# Mutations in a minibinder against a bacterial acetyltransferase

The target is a bacterial ribosomal-protein-serine acetyltransferase.

Target sequence: MKFSKIETERLILRKFKETDAETFYQYRTNPEVALYQGEMWVNFKIEQAVEFVKEQMDFEPGIPDSWFQIAIELKNTGNLVGDLAIHTLPQDINQAEIGFTLNPSYQNKGFGIEAVRNLLGLIFNVWNRHRVIAITDVRNEPSIKLLDKIGMRKEGHFIKNAWNKGEYTDEYLFALLKEEWK

Starting binder, 92 residues: MSEELERKVKALYREFVELNDPSEAKRLLKRFFRKHRGEILKNPSEEDRRMFEQMKRNQGDFDEEEVFGLLMLVVFVKRRFKGFYKFRRRRQ

Modelled complex:
């Protein structure tokens, strides 16, 4: 499943490029963004961001248990405003988990839902995948609202299943089938 | 994985990523395993054995030969792409 860039109304969904590393590092280490990210981002360094970007430039989605990241570029400025993620599930390559992260400077402008809707079109209509899931902290209201608005079904509530910043927290599982995507 | 086998798996990876159709992907993986089974089955690591058993249990309509082909891609990708992100938990 080779990724090609996708143009939306206001965005370009593209592979990372080397010049993304600094901006990617900055918003991924922003405390507001990190609030619901795993502890692996706590000591995230610019050198790791550079290495990550370089690897993602050569990587393609579809390998079991792999994560693929997609840069979200704003057309009118060329600015990197966030990223999307696709996890090809280890148990079935026809199923994927998605993630999305926006730079705080670009929140509440409809960019997240615009990006995720186009990502789902790629996964379901081009790659013919069976099912997409998203997992989010139950306190992450912006993510929950986005997933609800897209029409993903809340299929699970995992009680205290995730360790995050010194405590166990609950997660919701959302899902959508190819036949439900229109 | 030997240096020679790794070159062959790299070529497999390049073909695999061009395919969107799962049935075509499965056929490609099976052909690769059948062609190179001797090399693939030679001295597998304990980690590779564990991944194979997990994948065999979990990859629904894949047969054993297809799973071996898929395992080679997983091993190659993990060696080639050691990036920080590949093993991270999902976050929104």
């Amino acid at each position: 499943m080779k990724f090609s860039k996708i143009e939306t109304e206001r965005l370009i969904l593209r592979k990372f490029k080397e010049t993304d590393a600094e901006t990617f590092y900055q918003y991924r280490t922003n405390p507001e963004v990190a609030l619901y990210q795993g502890e692996m981002w706590v000591n995230f360094k610019i050198e790791q961001a550079v290495e990550f970007v370089k690897e993602q430039m050569d990587f393609e989605p579809g390998i079991p248990d792999s994560w693929f990241q997609i840069a979200i570029e704003l057309k009118n400025t060329g600015n990197l405003v966030g990223d999307l993620a696709i996890h090809t599930l280890p148990q079935d390559i026809n199923q994927a988990e998605i993630g999305f992260t926006l730079n705080p400077s670009y929140q509440n402008k409809g960019f997240g839902i615009e990006a995720v809707r186009n990502l789902l079109g790629l996964i379901f209509n081009v790659w013919n995948r069976h099912r997409v899931i998203a997992i989010t902290d139950v306190r992450n209201e912006p993510s929950i609202k986005l997933l609800d608005k897209i029409g993903m079904r809340k299929e699970g509530h995992f009680i205290k299943n995730a360790w995050n910043k010194g405590e166990y927290t609950d997660e919701y599982l959302f899902a959508l089938l190819k036949e439900e995507w229109k | 994985m030997s240096e020679e086998l790794e070159r062959k798996v790299k070529a497999l990876y390049r073909e695999f990523v061009e395919l969107n159709d799962p049935s075509e992907a499965k056929r490609l993986l099976k052909r690769f395993f059948r062609k190179h089974r001797g090399e693939i089955l030679k001295n597998p690591s304990e980690e590779d054995r564990r991944m194979f058993e997990q994948m065999k249990r979990n990859q629904g309509d894949f047969d054993e030969e297809e799973v071996f082909g898929l395992l080679m891609l997983v091993v190659f990708v993990k060696r080639r792409f050691k990036g920080f992100y590949k093993f991270r938990r999902r976050r929104q």

All structures and binding effects described here are computed, and none is measured.

## The first helix and the C-terminal region

The L19Q/Y85F mutant is set against the starting binder, and its predicted binding is indistinguishable. Loop residue 19 loses its backbone hydrogen bond to target M1, while F85 in helix 5 finds a new contact with target F52. The effects may cancel, and neither mutation is kept.

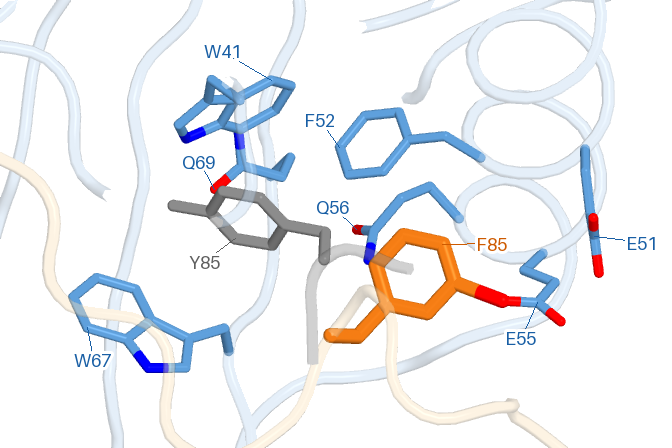
Y85F near target F52 and W67, with the old side chain gray, the new one orange and target residues blue. Dashes in these pictures mark polar contacts in a single prediction; the description keeps to bonds found in a majority of the models.

Together, V17Y, F81W and R88Q are predicted to weaken binding. No reliable pose emerges, and the mutant is dropped. V17 ordinarily hydrogen-bonds to the backbone of target M1 and K2, and F81 rests on target D58 and F59, so larger side chains may crowd either site.

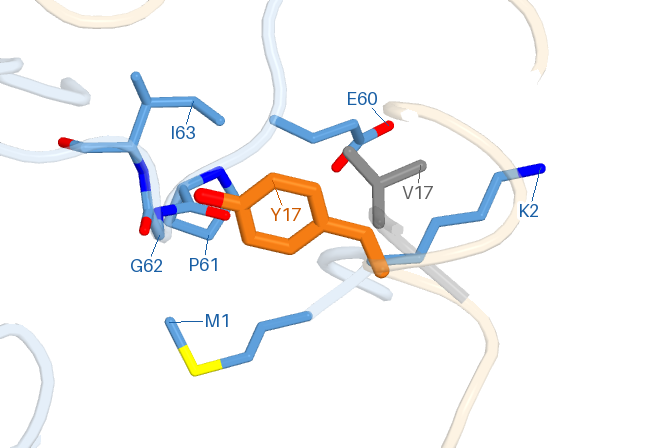
V17Y laid onto the earlier pose, with target M1, K2 and E60.

A single mutation, E18K, is made in helix 1, and the computed outcome is essentially no change. The salt bridge to target K2 disappears, which suggests that it contributes little. E18 stays.

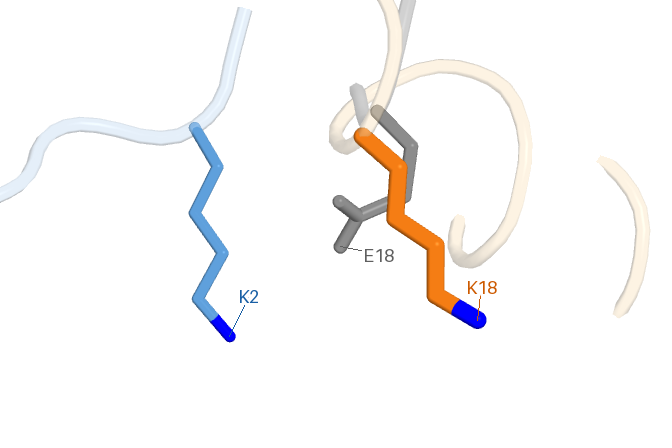
E18K beside target K2.

Versus the best design so far, R14K/K82P/Y85W is predicted to bind better, and it is carried forward. Position 14 has no lasting target contact, and 82 only grazes target E55, before and after. W85, however, lays its larger ring against target D65 and S66, where the tyrosine was idle. It is the likeliest contributor, though it is not tested alone.

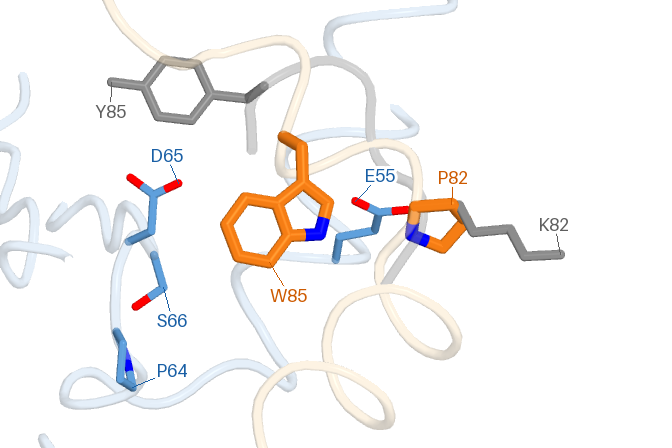
Y85W and K82P, with the old binder laid onto the new pose, near target E55, D65 and S66.

## The loops and their neighboring helices

If N20V, R90N and R91K are engineered into this binder, the target is expected to find it a far looser partner. The mutant has no dependable pose and is discarded. Neither tail arginine was much engaged, whereas N20 lay against target W127 and bonded through its backbone to target R129, making that loop the more plausible source of trouble.

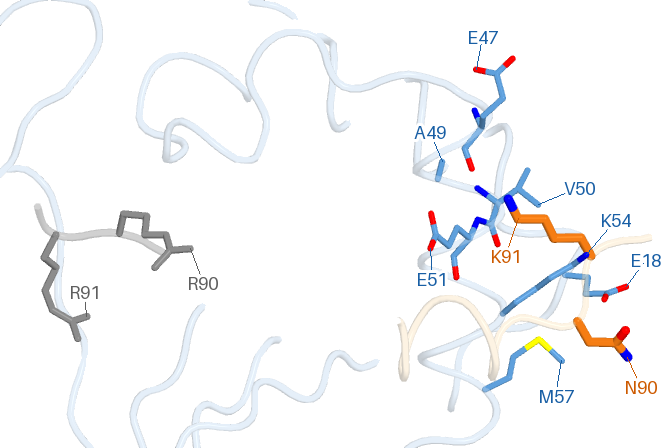
R91K and R90N laid onto the earlier pose, with target E47, E51 and K54.

Given F16Y and F84T, the binder is predicted to bind the target better, and both are retained. Y16 preserves the contact with target I63 and adds a hydrogen bond to the backbone of target G62. The smaller T84 gives up several of the phenylalanine's contacts, but stays on target F59 and forms a backbone hydrogen bond with target W67. Binder W85 also reaches target I63. Either mutation could be responsible.

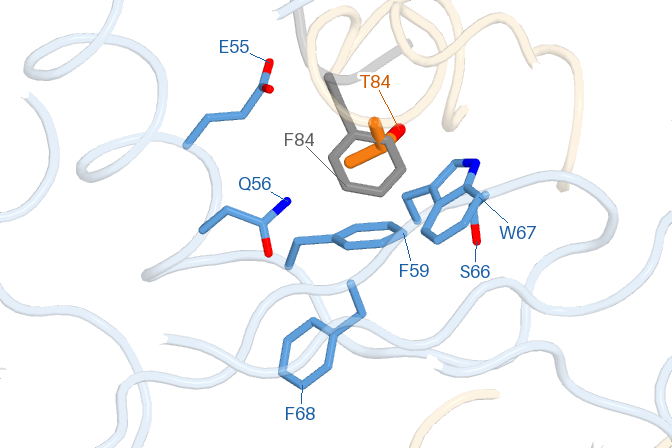
F84T among target E55, Q56, F59 and W67.

The F62Q/R90K mutant is compared with the best design so far, and its modelled binding is about equal. Loop residue 62 lets go of target I93, and position 90 remains marginal. That aromatic contact appears dispensable, but neither mutation is adopted.

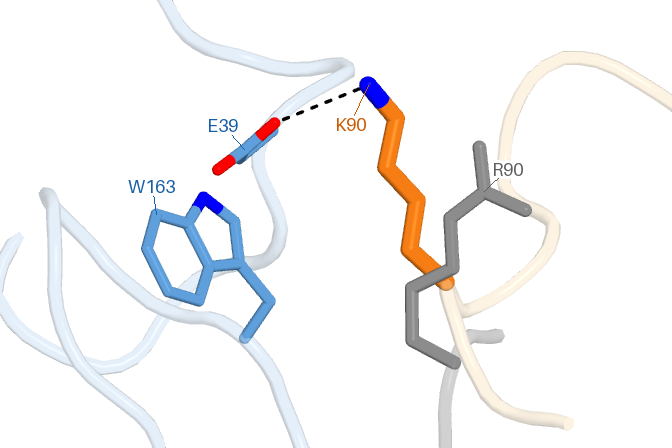
R90K with target E39 and W163.

N20F, P22S and F81L together weaken predicted binding greatly and are rejected. F20 still touches target W127 but loses the bond to target R129, S22 abandons target N94 and R129, and L81 no longer covers target D58. Binder T84 also loses its bond to target W67. With several sites disturbed, the cause cannot be assigned.

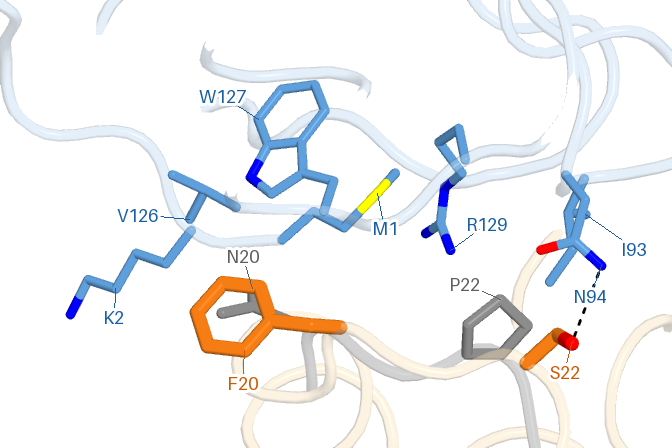
N20F and P22S near target N94, W127 and R129.

The tail is next altered by R91L, and the computed result is much the same binding. The leucine leaves target I135 for a patch that includes target F100, T136 and L147, while binder R89 gains contacts of its own. These bring no net benefit, perhaps because a flexible tail pays to become ordered. R91 remains.

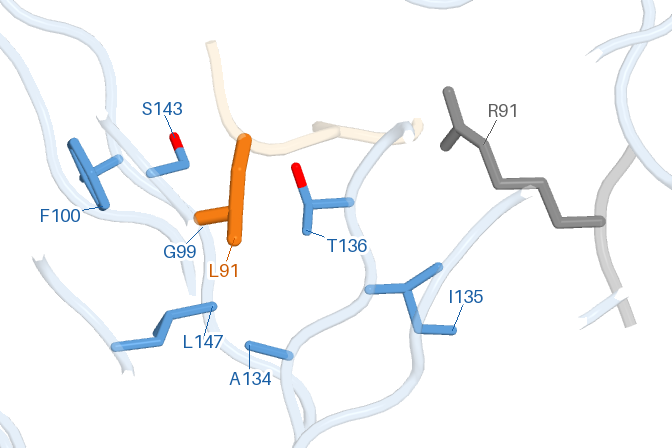
R91L, with the old binder laid onto the new pose, near target F100, I135 and L147.

## Helices 4 and 5 and the surrounding surface

Relative to the best design so far, G83A binds better in the model and is kept. The backbone bond to target E55 survives, and the added methyl group meets target E51. Binder T84 trades its bond to target W67 for bonds to target E55 and Q56, while W85 leaves target I63. Alanine favors helices more than glycine does, so it may also steady helix 5.

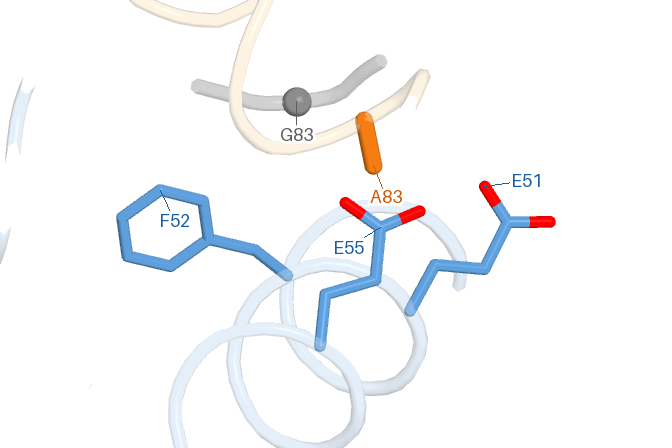
G83A with target E51, F52 and E55.

With K86P, the binder is expected to be a looser partner for the target, so the lysine stays. K86 only brushed target M40, but the proline also costs neighboring F87 its contact with target F52. Lacking an amide hydrogen, proline probably distorts helix 5.

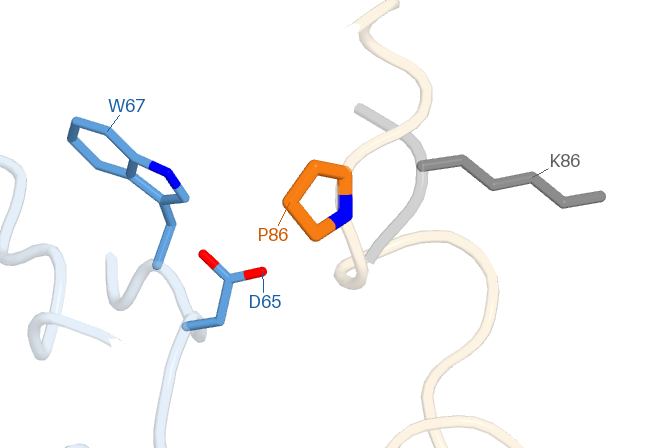
K86P with target D65 and W67.

If the binder receives Q54S and L70I, it is predicted to bind better, and both are carried forward. Position 54 in helix 3 stays off the target, and I70 in helix 4 sits on target P64 as the leucine did. Elsewhere, binder D61 and F62 engage target Q91 and binder P22 reaches target I93, while Q59 and V74 lose contacts. The benefit may therefore be indirect.

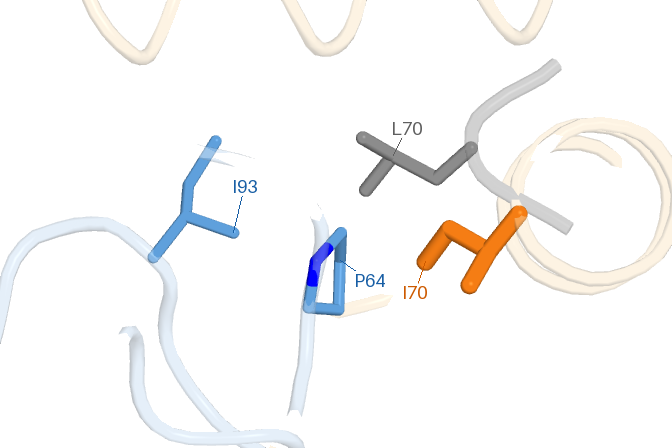
L70I near target P64 and I93.

The Y13F/Y16R mutant is weighed against the best design so far, and its predicted binding is far inferior. It yields no trustworthy pose and is abandoned. These helix 1 tyrosines both lay against target I63 and bonded to the target backbone at E60 and G62. Removing one hydroxyl and replacing the other ring with a flexible, charged chain plausibly undoes that arrangement.

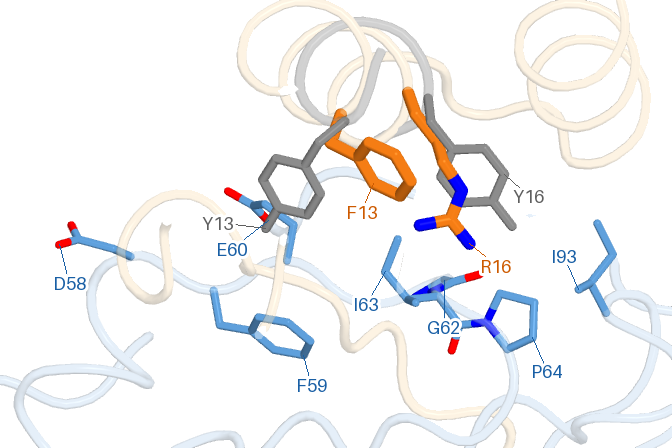
Y16R and Y13F laid onto the earlier pose, with target E60, G62 and I63.

V77S with F87L sharply weakens computed binding, and the pair is not kept. The small, polar S77 in helix 4 withdraws from target F59 and I63. L87 holds target M40, W41 and F52 and gains W67, but loses F44 and Q48. Reduced nonpolar burial is one possible explanation.

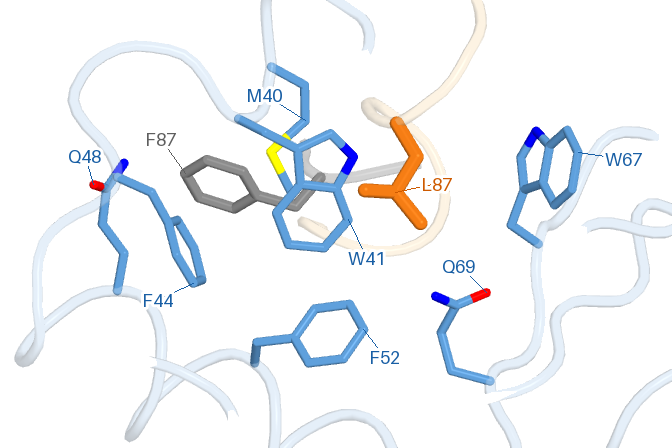
F87L among target M40, W41, F44 and F52.

Helix 5 is changed by P82D, and the predicted outcome is a decline, so the proline is retained. D82 gains a backbone hydrogen bond to target E55, yet it puts a negative charge near an acidic surface. It may also forfeit useful rigidity at the start of the helix.

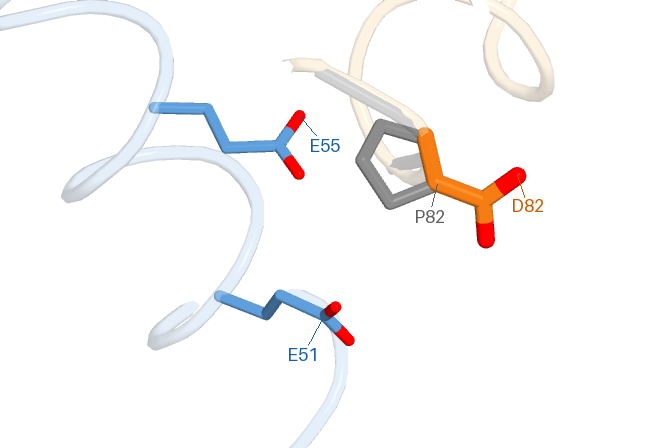
P82D with target E51 and E55.

## Helix 2 and the C-terminal region

Against the best design so far, P22V/A25M/Q92R is predicted to bind better, and all three are adopted. In helix 2, V22 keeps the proline's contacts with target I93, N94 and R129, while the longer M25 settles on target M1 and I93. R92 only skims the target, and binder R90 now lies close to the like-charged target R28. The added nonpolar contact of M25 is the most evident gain, though its share is unknown.

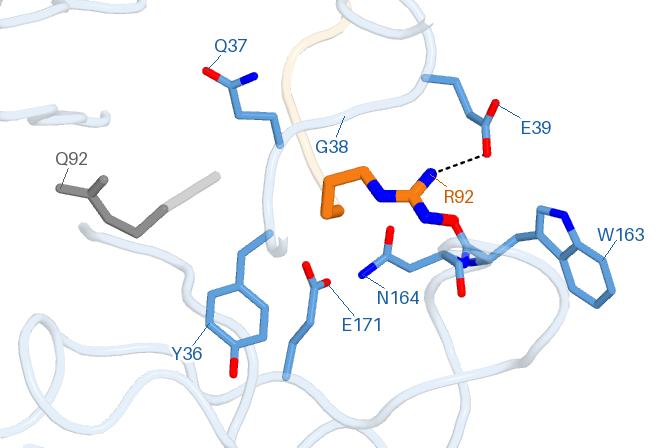
Q92R, with the old binder laid onto the new pose, near target G38, W163 and E171.

If K86E is introduced, the target is expected to find an essentially unchanged partner. The side chain still just brushes target M40, and binder R91 picks up target W67. Tolerance of a reversed charge supports a backbone explanation for the earlier proline result. K86 is kept.

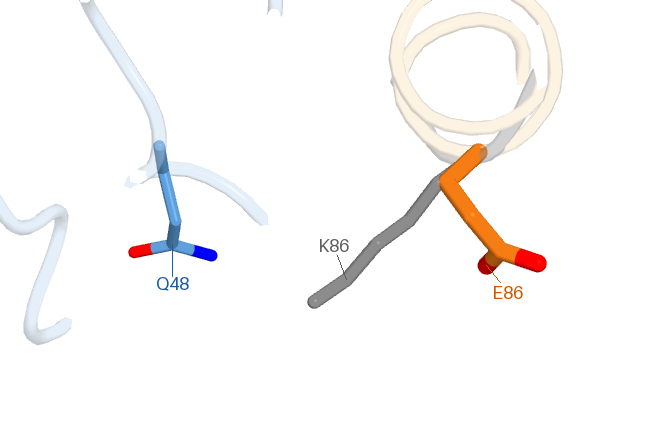
K86E near target Q48.

Given V77S, F87L and R90K, the binder is predicted to bind about as well as before, and it is left unaltered. S77 scarcely reaches target F59 and I63, and L87 retains only target F44 and F52. K90 escapes target R28 but gives up target W67 and Q69, and binder W85 returns to target I63. The first two mutations were very costly earlier, so their effect seems to depend on context. R90K or the recently adopted mutations may compensate, but the contacts do not settle this.

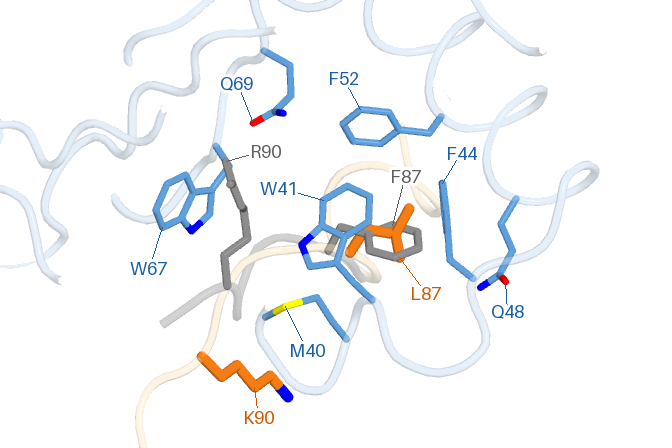
F87L and R90K with target M40, F44, F52 and W67.

## The interface as a whole

The best design overall carries R14K, F16Y, P22V, A25M, Q54S, L70I, K82P, G83A, F84T, Y85W and Q92R. It is predicted to bind far better than the starting binder, with a confidently modelled interface.

Final binder: MSEELERKVKALYKEYVELNDVSEMKRLLKRFFRKHRGEILKNPSEEDRRMFESMKRNQGDFDEEEVFGILMLVVFVKRRFPATWKFRRRRR

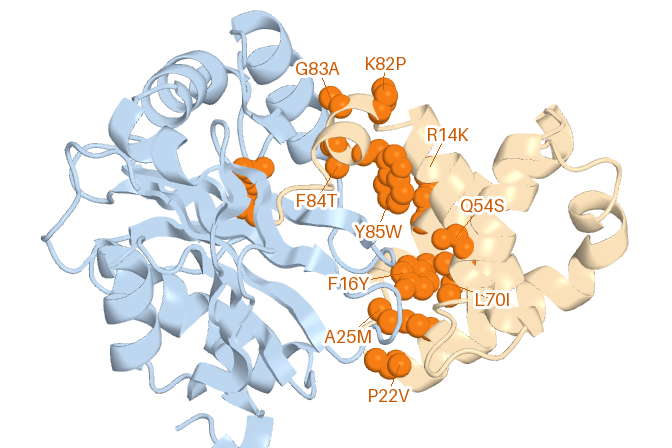
The final complex, with the target pale blue, the binder pale orange and side chains that differ from the start shown as orange spheres.

The predictions favor a binder that grips the target loop around I63, using tyrosines at 13 and 16 for both packing and hydrogen bonds to the backbone. Nearby, they favor keeping binder V17 and N20 against the target's N-terminus, with nonpolar residues at 22 and 25 on target I93. Binder V77 and F81 cover target F59. In helix 5, the preferred pattern is proline at 82, alanine at 83, threonine at 84 by target E55 and Q56, tryptophan at 85 on target D65 and S66, and phenylalanine at 87 among the target's aromatic residues. Only the preferences at 82 and 83 rest on single mutations.

The computed results argue against aspartate at 82, proline at 86, and altering both helix 1 tyrosines. Hydrophobic replacements at 20, added bulk at 17 and 81, and smaller residues at 77 and 87 are risky, although each was tested only in combination. Reversing the charge at 18 or 86, or adding contacts through tail residue 91, makes little predicted difference.